Researcher: A glutamate sits in a proline-rich loop of our target, a carboxypeptidase regulatory-like domain-containing protein from Thermoactinomyces. The target sequence is: MMKWKCGFTILLFTLCFPLFFGCEKTPDAGPVSKVKVTGTVTDENHSPVSGALVVPKPKEDVSGPVPEIARYTDENGRFTWYVPAGSYEFVIEKEGYKPRRLPVQSKDAGKPVHLNVILEKE

The starting antibody Fv, numbered sequentially along each chain, is: VH: EVQLQQSGPELVKPGASVKMSCKASGYTLPGVQWHWVKQKPGQGLEWIGFIYPGIDDAKYNEKFKGKATLTSDKSSSTAYMELSSLTSKDSAVYYCARLNPPINGLEYWGQGTTLTVSS VL: DVLMTQTPLSLPVSLGDQASISCRSSQSLLDDEGDNYLEWYLQKPGQSPKLLIYKASNRASGVPDRFSGSGSGTDFTLKISRVEAEDLGVYYCFQGLRLPLTFGGGTKLEIK

Predicted complex (target, then binder):
């Protein structure tokens, strides 16, 4: 996505060239590069935990917006998040289990991160 | 069906604080967002914030940071909002609403709590 | 902040007319998995808001099929194919993707 940026360009270093008003197309502030974070949430018996809340809490080094949507694990205990590159504390919570808080550092948009999470009963 | 019952109307003087409640009954899904919404008389809806009661994590509209404090009590299935340093600009109906996770939408709403701040 | 602009502000209709309400967001509401986090609510006089449409085009439980939502990204439309008296009130669009979450300014659907 590109936005047009228009301005006056004055070429004062050259002989007798006229002033002209020019436009150059600058890239829009497009989507921030996102890192795919996937994971599997299981109980202590390695059975999938479905309906577990997964919240990415960004640290100060994250420059792009993080979606403020609610995401939960599916019937196989799996989740997917797309987040801007940077450091996170991922919080995983399900009623009846101790919450898990995992540091995640997602440096490169081309390198997905995989989390294997085990929830312990309260 | 999830039902949300809010605490009764409040008439308070400027400078006071008020803490209103929103209690869920019926079948509820754990770990869901509880939202709070303001509506001044004859005006539109304004989002205040939400809380995840399972992780006790709250997010606020910057406009309401310092004004509103969201808390919850999982054992009673009750969410709370405290409004501090009240002025006449805080007079409004305040709604609570809960997310329905499968659709990720605010399907369940309380009846509203009317706050009147009068000198 | 994501600005949510609704048009018109007031929509007078006769019963049985089709009604169309527009909502435009200042930023895309499309997430990375292709869902639009745009919702429509109806608030009847003296009542709490009621969810009509979630993820731009899906009717909530119990919502009649005369209501339909469409659009993607930044431009969204709510249509009512045949307005009934129970449809009167104020309609709000809402984005649930980016903090702060924001409502549109509302569209009052009323009888001519």

How do they meet?

Modeller: That glutamate, target Glu68, forms a salt bridge with heavy-chain Lys59 and a backbone hydrogen bond with light-chain Leu97. The heavy chain also covers target strand residues Leu53, Val55 and Tyr72, while light-chain carboxylates pair with target Lys34 and Arg71. All structures and binding outcomes here are computed from models, not measured.

Researcher: Would you expect light-chain L101F to loosen the hold?

Modeller: No, the predicted hold is about the same. Leu101 has no steady target contact, whereas phenylalanine reaches target Glu68. Touching a charged residue with a nonpolar ring apparently adds little, and the parent stays.

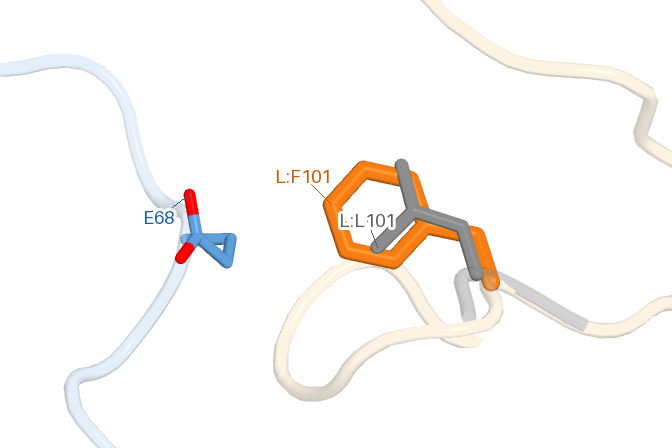
Light-chain L101F beside target Glu68, with the old side chain gray, the new one orange and target residues blue. Each close-up shows one of several predicted models, with close polar atoms joined by dashes; the text follows the consensus of the predictions, so the two can differ.

Researcher: Weaker or stronger with heavy-chain G31D plus light-chain D32Y and L99K?

Modeller: Far weaker in prediction, with no reliable placement on the target. In the parent, heavy-chain Gly31 hydrogen-bonds through its backbone to target Tyr72. Light-chain Asp32 pairs with target Lys34 and rests against Tyr82, and light-chain Leu99 lies against Glu68. Tyrosine cannot keep that salt bridge, but no single replacement can be blamed.

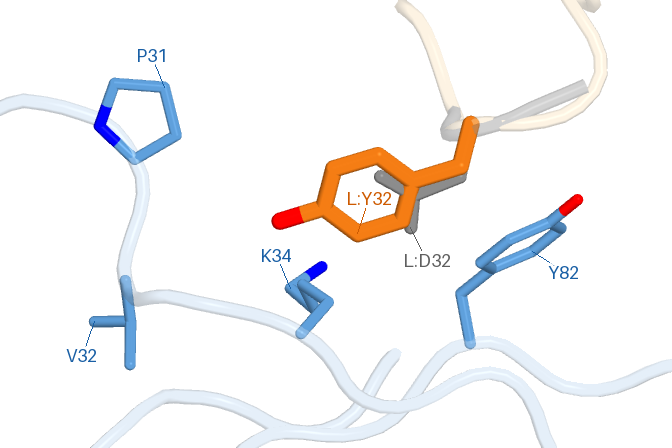
Light-chain D32Y, laid onto the parent's pose, near target Lys34 and Tyr82.

Researcher: Any binding penalty from heavy-chain Y52M, G54N and I55A?

Modeller: Yes, a large predicted penalty, and the docking becomes uncertain. Tyr52 covers target Leu53 and Val55, Ile55 covers Val55, Val91 and Glu93, and Gly54 grazes Glu93 and Pro99. Losing a ring and a branched side chain plausibly uncovers this mostly hydrophobic patch, though asparagine could also strain the binder's loop.

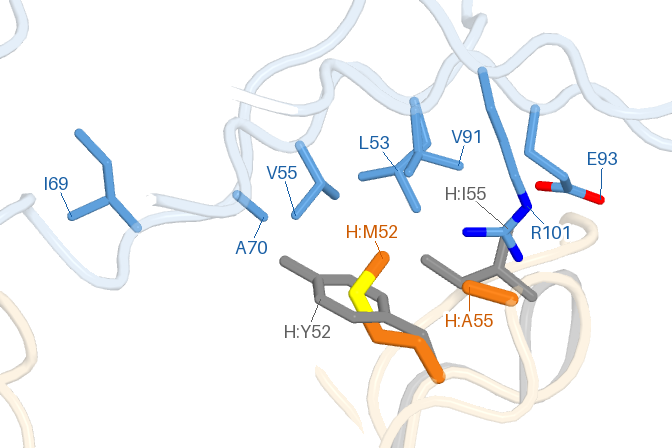
Heavy-chain Y52M and I55A, laid onto the parent's pose, near target Leu53, Val55, Val91 and Glu93.

Researcher: Would heavy-chain F50I loosen the hold?

Modeller: Yes, the predicted hold is far looser, and no dependable pose emerges. Phe50 only brushes target Glu68, so contacts don't explain this. Its flat ring may support neighboring binder loops in a way isoleucine cannot.

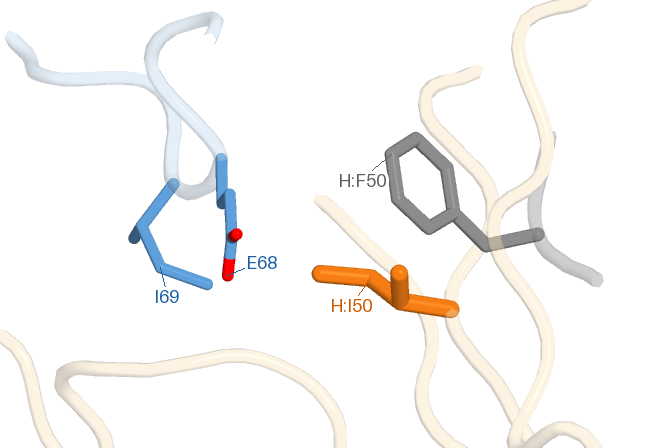
Heavy-chain F50I near target Glu68 and Ile69.

Researcher: Is light-chain L97A weaker or stronger?

Modeller: Much weaker, the model predicts, and it cannot place this candidate with confidence. Leu97 bonds to target Glu68 backbone to backbone, which alanine could also do in principle. I infer that leucine's bulk helps seat the loop that makes this bond.

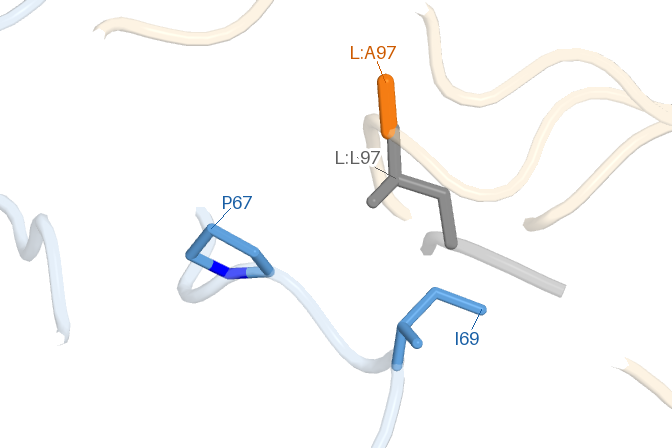
Light-chain L97A near target Pro67 and Ile69.

Researcher: Is there a penalty for heavy-chain V32I?

Modeller: None is predicted, and no bonus either. Both side chains only skim target Tyr72, so the extra carbon seems to find nothing useful. Valine stays.

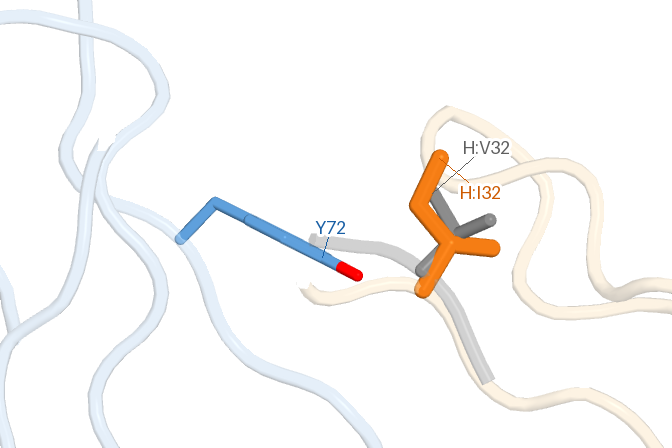
Heavy-chain V32I beside target Tyr72.

Researcher: Would you expect a looser hold from heavy-chain N104F?

Modeller: Yes, far looser in prediction, with no trustworthy pose. Asn104 lightly touches target Ile69 and Ala70. A small amide can approach a loop's backbone and hydrogen-bond to it, whereas phenylalanine's side chain cannot make such bonds and may be too large here.

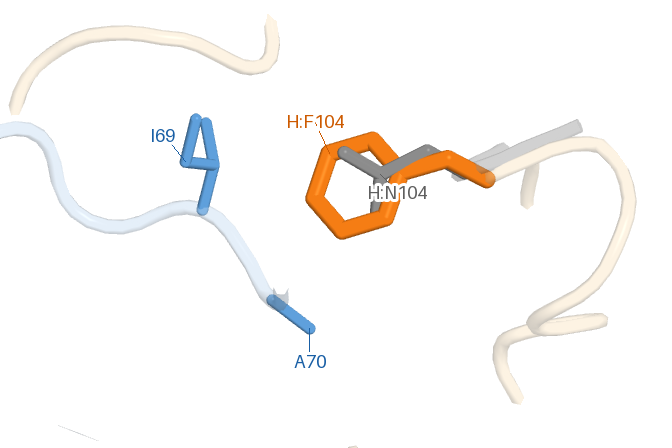
Heavy-chain N104F near target Ile69 and Ala70.

Researcher: Weaker or stronger with heavy-chain P101T?

Modeller: Neither, by prediction. Threonine rests against target Tyr72 as proline does, suggesting that a compact side chain suffices without proline's rigidity. The parent is still the starting design.

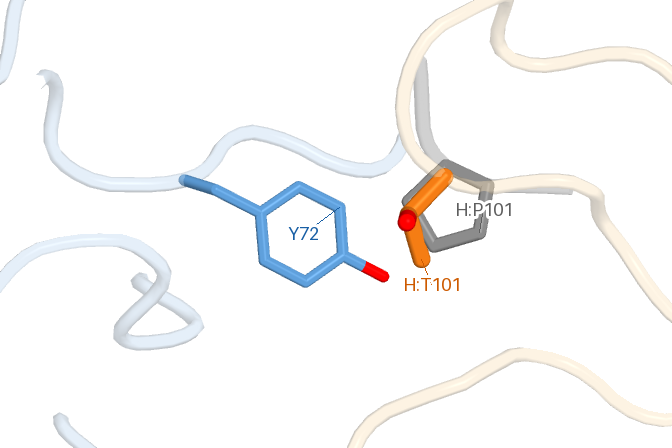
Heavy-chain P101T beside target Tyr72.

Researcher: Any penalty from heavy-chain G31N?

Modeller: None; it's a predicted bonus, and this candidate becomes the parent. Asparagine keeps glycine's backbone bond to target Tyr72, leans on Leu53 and hydrogen-bonds to Glu93. Heavy-chain Lys74, in the framework, also gains a salt bridge with Glu93. A neutral hydrogen-bond donor seems well suited here. The earlier aspartate might have been repelled by Glu93, but it came with other replacements.

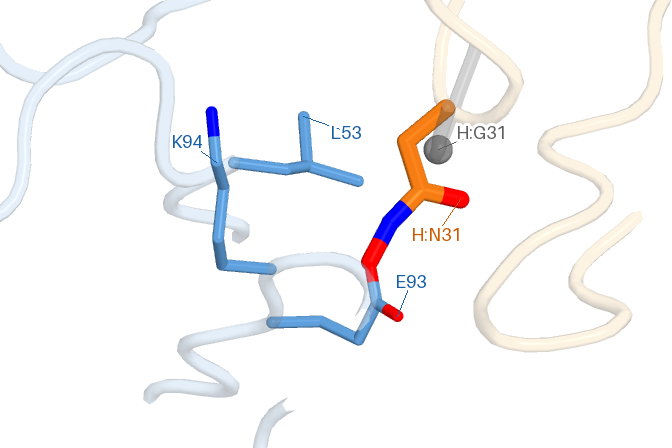
Heavy-chain G31N near target Leu53, Glu93 and Lys94.

Researcher: Would heavy-chain P30D and V32M, with light-chain D32Q, loosen the hold?

Modeller: Yes, greatly in the model, which finds no convincing pose. Heavy-chain Pro30 lies against target Glu95, where aspartate would bring like charges together, and heavy-chain Val32 skims Tyr72. Glutamine removes the charge that pairs light-chain Asp32 with target Lys34. Both candidates lacking that aspartate fare badly, but neither isolates it.

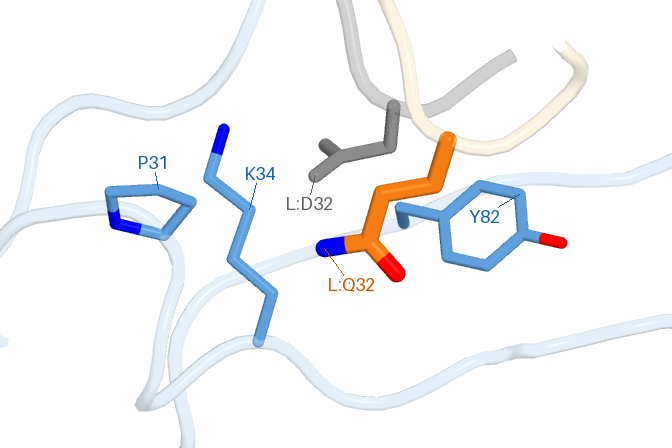
Light-chain D32Q near target Pro31, Lys34 and Tyr82.

Researcher: Weaker or stronger with light-chain R98Y?

Modeller: Stronger in prediction, so it joins heavy-chain G31N in the parent. Arginine only grazes target Pro65 at this stage, while tyrosine lies along Pro65, Val66 and Pro67. Aromatic rings sit well against prolines, and this nonpolar stretch probably suits one better than a flexible, charged side chain.

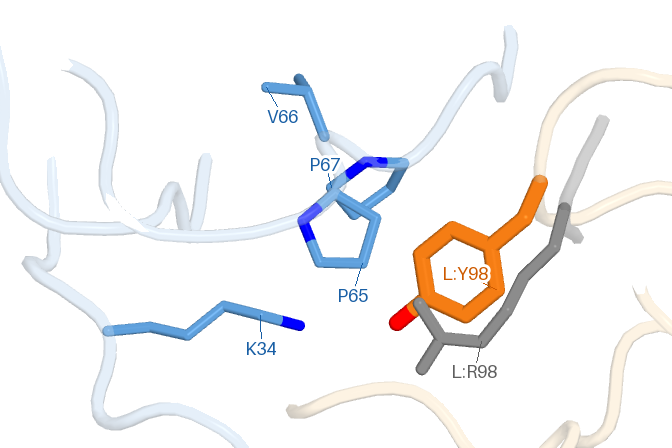
Light-chain R98Y near target Pro65, Val66 and Pro67.

Researcher: Does light-chain E33L carry a penalty?

Modeller: No predicted penalty, and no bonus. Glutamate forms a salt bridge with target Arg71 and touches Tyr82, while leucine nestles against both. Nonpolar contact may offset the lost charge pair, especially as light-chain Asp31 remains to partner Arg71. Glutamate stays.

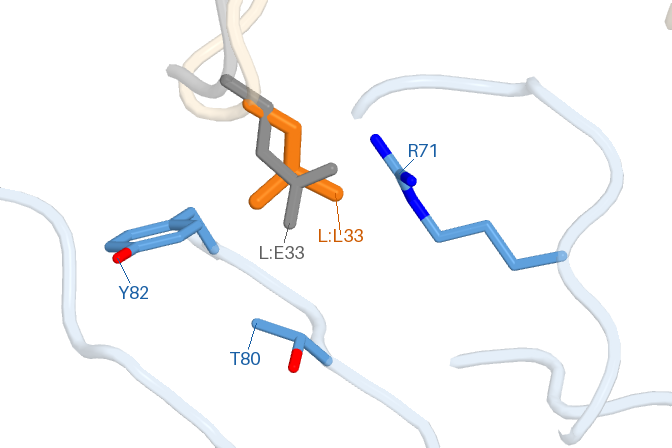
Light-chain E33L near target Arg71, Thr80 and Tyr82.

Researcher: Would you expect heavy-chain L99T to loosen the hold?

Modeller: No, the modelled hold is essentially unchanged. Leucine's light touch on target Ala70 disappears, as does a hydrogen bond from heavy-chain Asn104 to Ala70's backbone, but heavy-chain Tyr52 now meets Ala70. These shifts may cancel, and the parent stays.

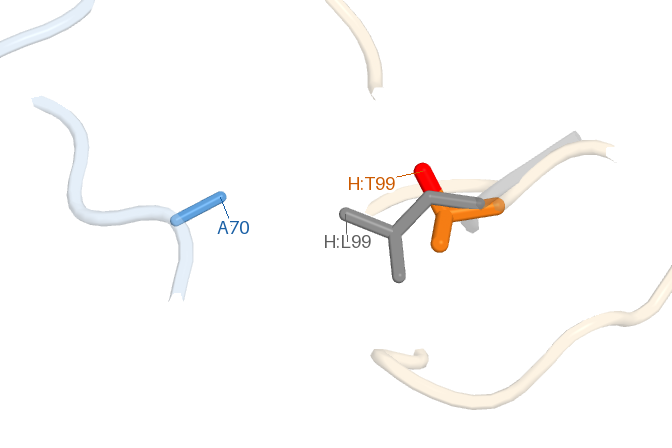
Heavy-chain L99T near target Ala70.

Researcher: Weaker or stronger with heavy-chain Q33R plus light-chain G96L and L99G?

Modeller: Stronger, the model predicts, and all three are carried forward. Heavy-chain Gln33 only brushes target Glu68, Ile69, Ala70 and Tyr72, whereas arginine hydrogen-bonds to Glu68's backbone. Light-chain Gly96 grazes Glu68 and Ile69, and leucine there grazes just Glu68. Light-chain position 99 goes from resting against Glu68 to scarcely meeting it. Elsewhere, heavy-chain Leu99 and Asn104 settle against target Ala70, and light-chain Asp31 against Ile69. The target loop may be seated more snugly, but the credit cannot be divided among the replacements.

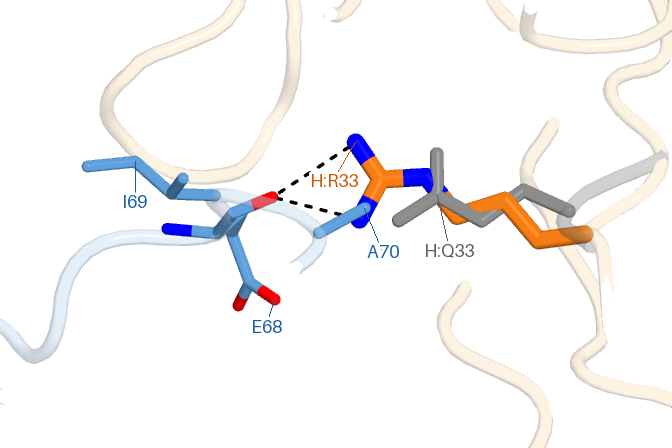
Heavy-chain Q33R near target Glu68, Ile69 and Ala70.

Researcher: Which design is best overall?

Modeller: That candidate, combining heavy-chain G31N and Q33R with light-chain G96L, R98Y and L99G. It is predicted to bind far better than the start, with a confidently modelled interface. Its sequence is: VH: EVQLQQSGPELVKPGASVKMSCKASGYTLPNVRWHWVKQKPGQGLEWIGFIYPGIDDAKYNEKFKGKATLTSDKSSSTAYMELSSLTSKDSAVYYCARLNPPINGLEYWGQGTTLTVSS VL: DVLMTQTPLSLPVSLGDQASISCRSSQSLLDDEGDNYLEWYLQKPGQSPKLLIYKASNRASGVPDRFSGSGSGTDFTLKISRVEAEDLGVYYCFQLLYGPLTFGGGTKLEIK

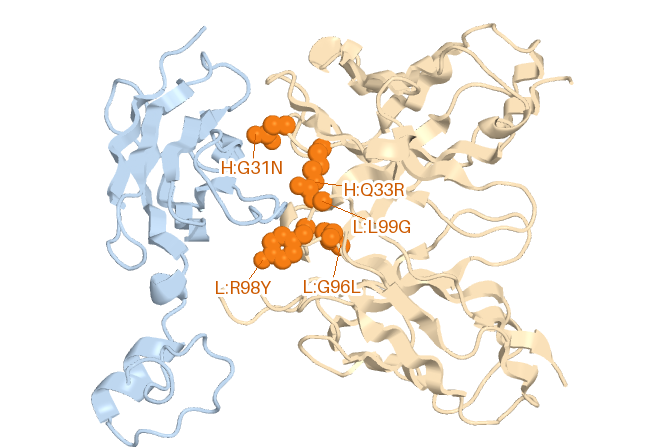
The whole final complex, with the target pale blue, the binder pale orange and side chains that differ from the start as orange spheres.

Researcher: What does this target want from a binder?

Modeller: The predictions favor a close fit around the target loop from Pro65 to Arg71. That means an aromatic ring at light-chain 98 along the prolines, and leucine at light-chain 97, which bonds to Glu68's backbone and now also lies against Ile69. Heavy-chain Lys59 supplies Glu68's opposite charge, while heavy-chain Arg33 and Asn104 bond to the loop's backbone.

On the target's strands, they favor a neutral amide at heavy-chain 31, near Tyr72 and Glu93, and bulky heavy-chain Tyr52 and Ile55 over Leu53, Val55 and Val91. The best design also keeps heavy-chain Asp57 and Lys74 opposite target Lys57 and Glu93, and light-chain Asp31 and Asp32 opposite target Arg71 and Lys34. Light-chain 33 accepts leucine, and heavy-chain 101 threonine.

They argue against shrinking light-chain Leu97, swapping heavy-chain Phe50 for isoleucine, or putting a bulky ring at heavy-chain 104. Trimming heavy-chain Tyr52 and Ile55 or removing the charge of light-chain Asp32 also looks risky, though that evidence comes only from combined replacements.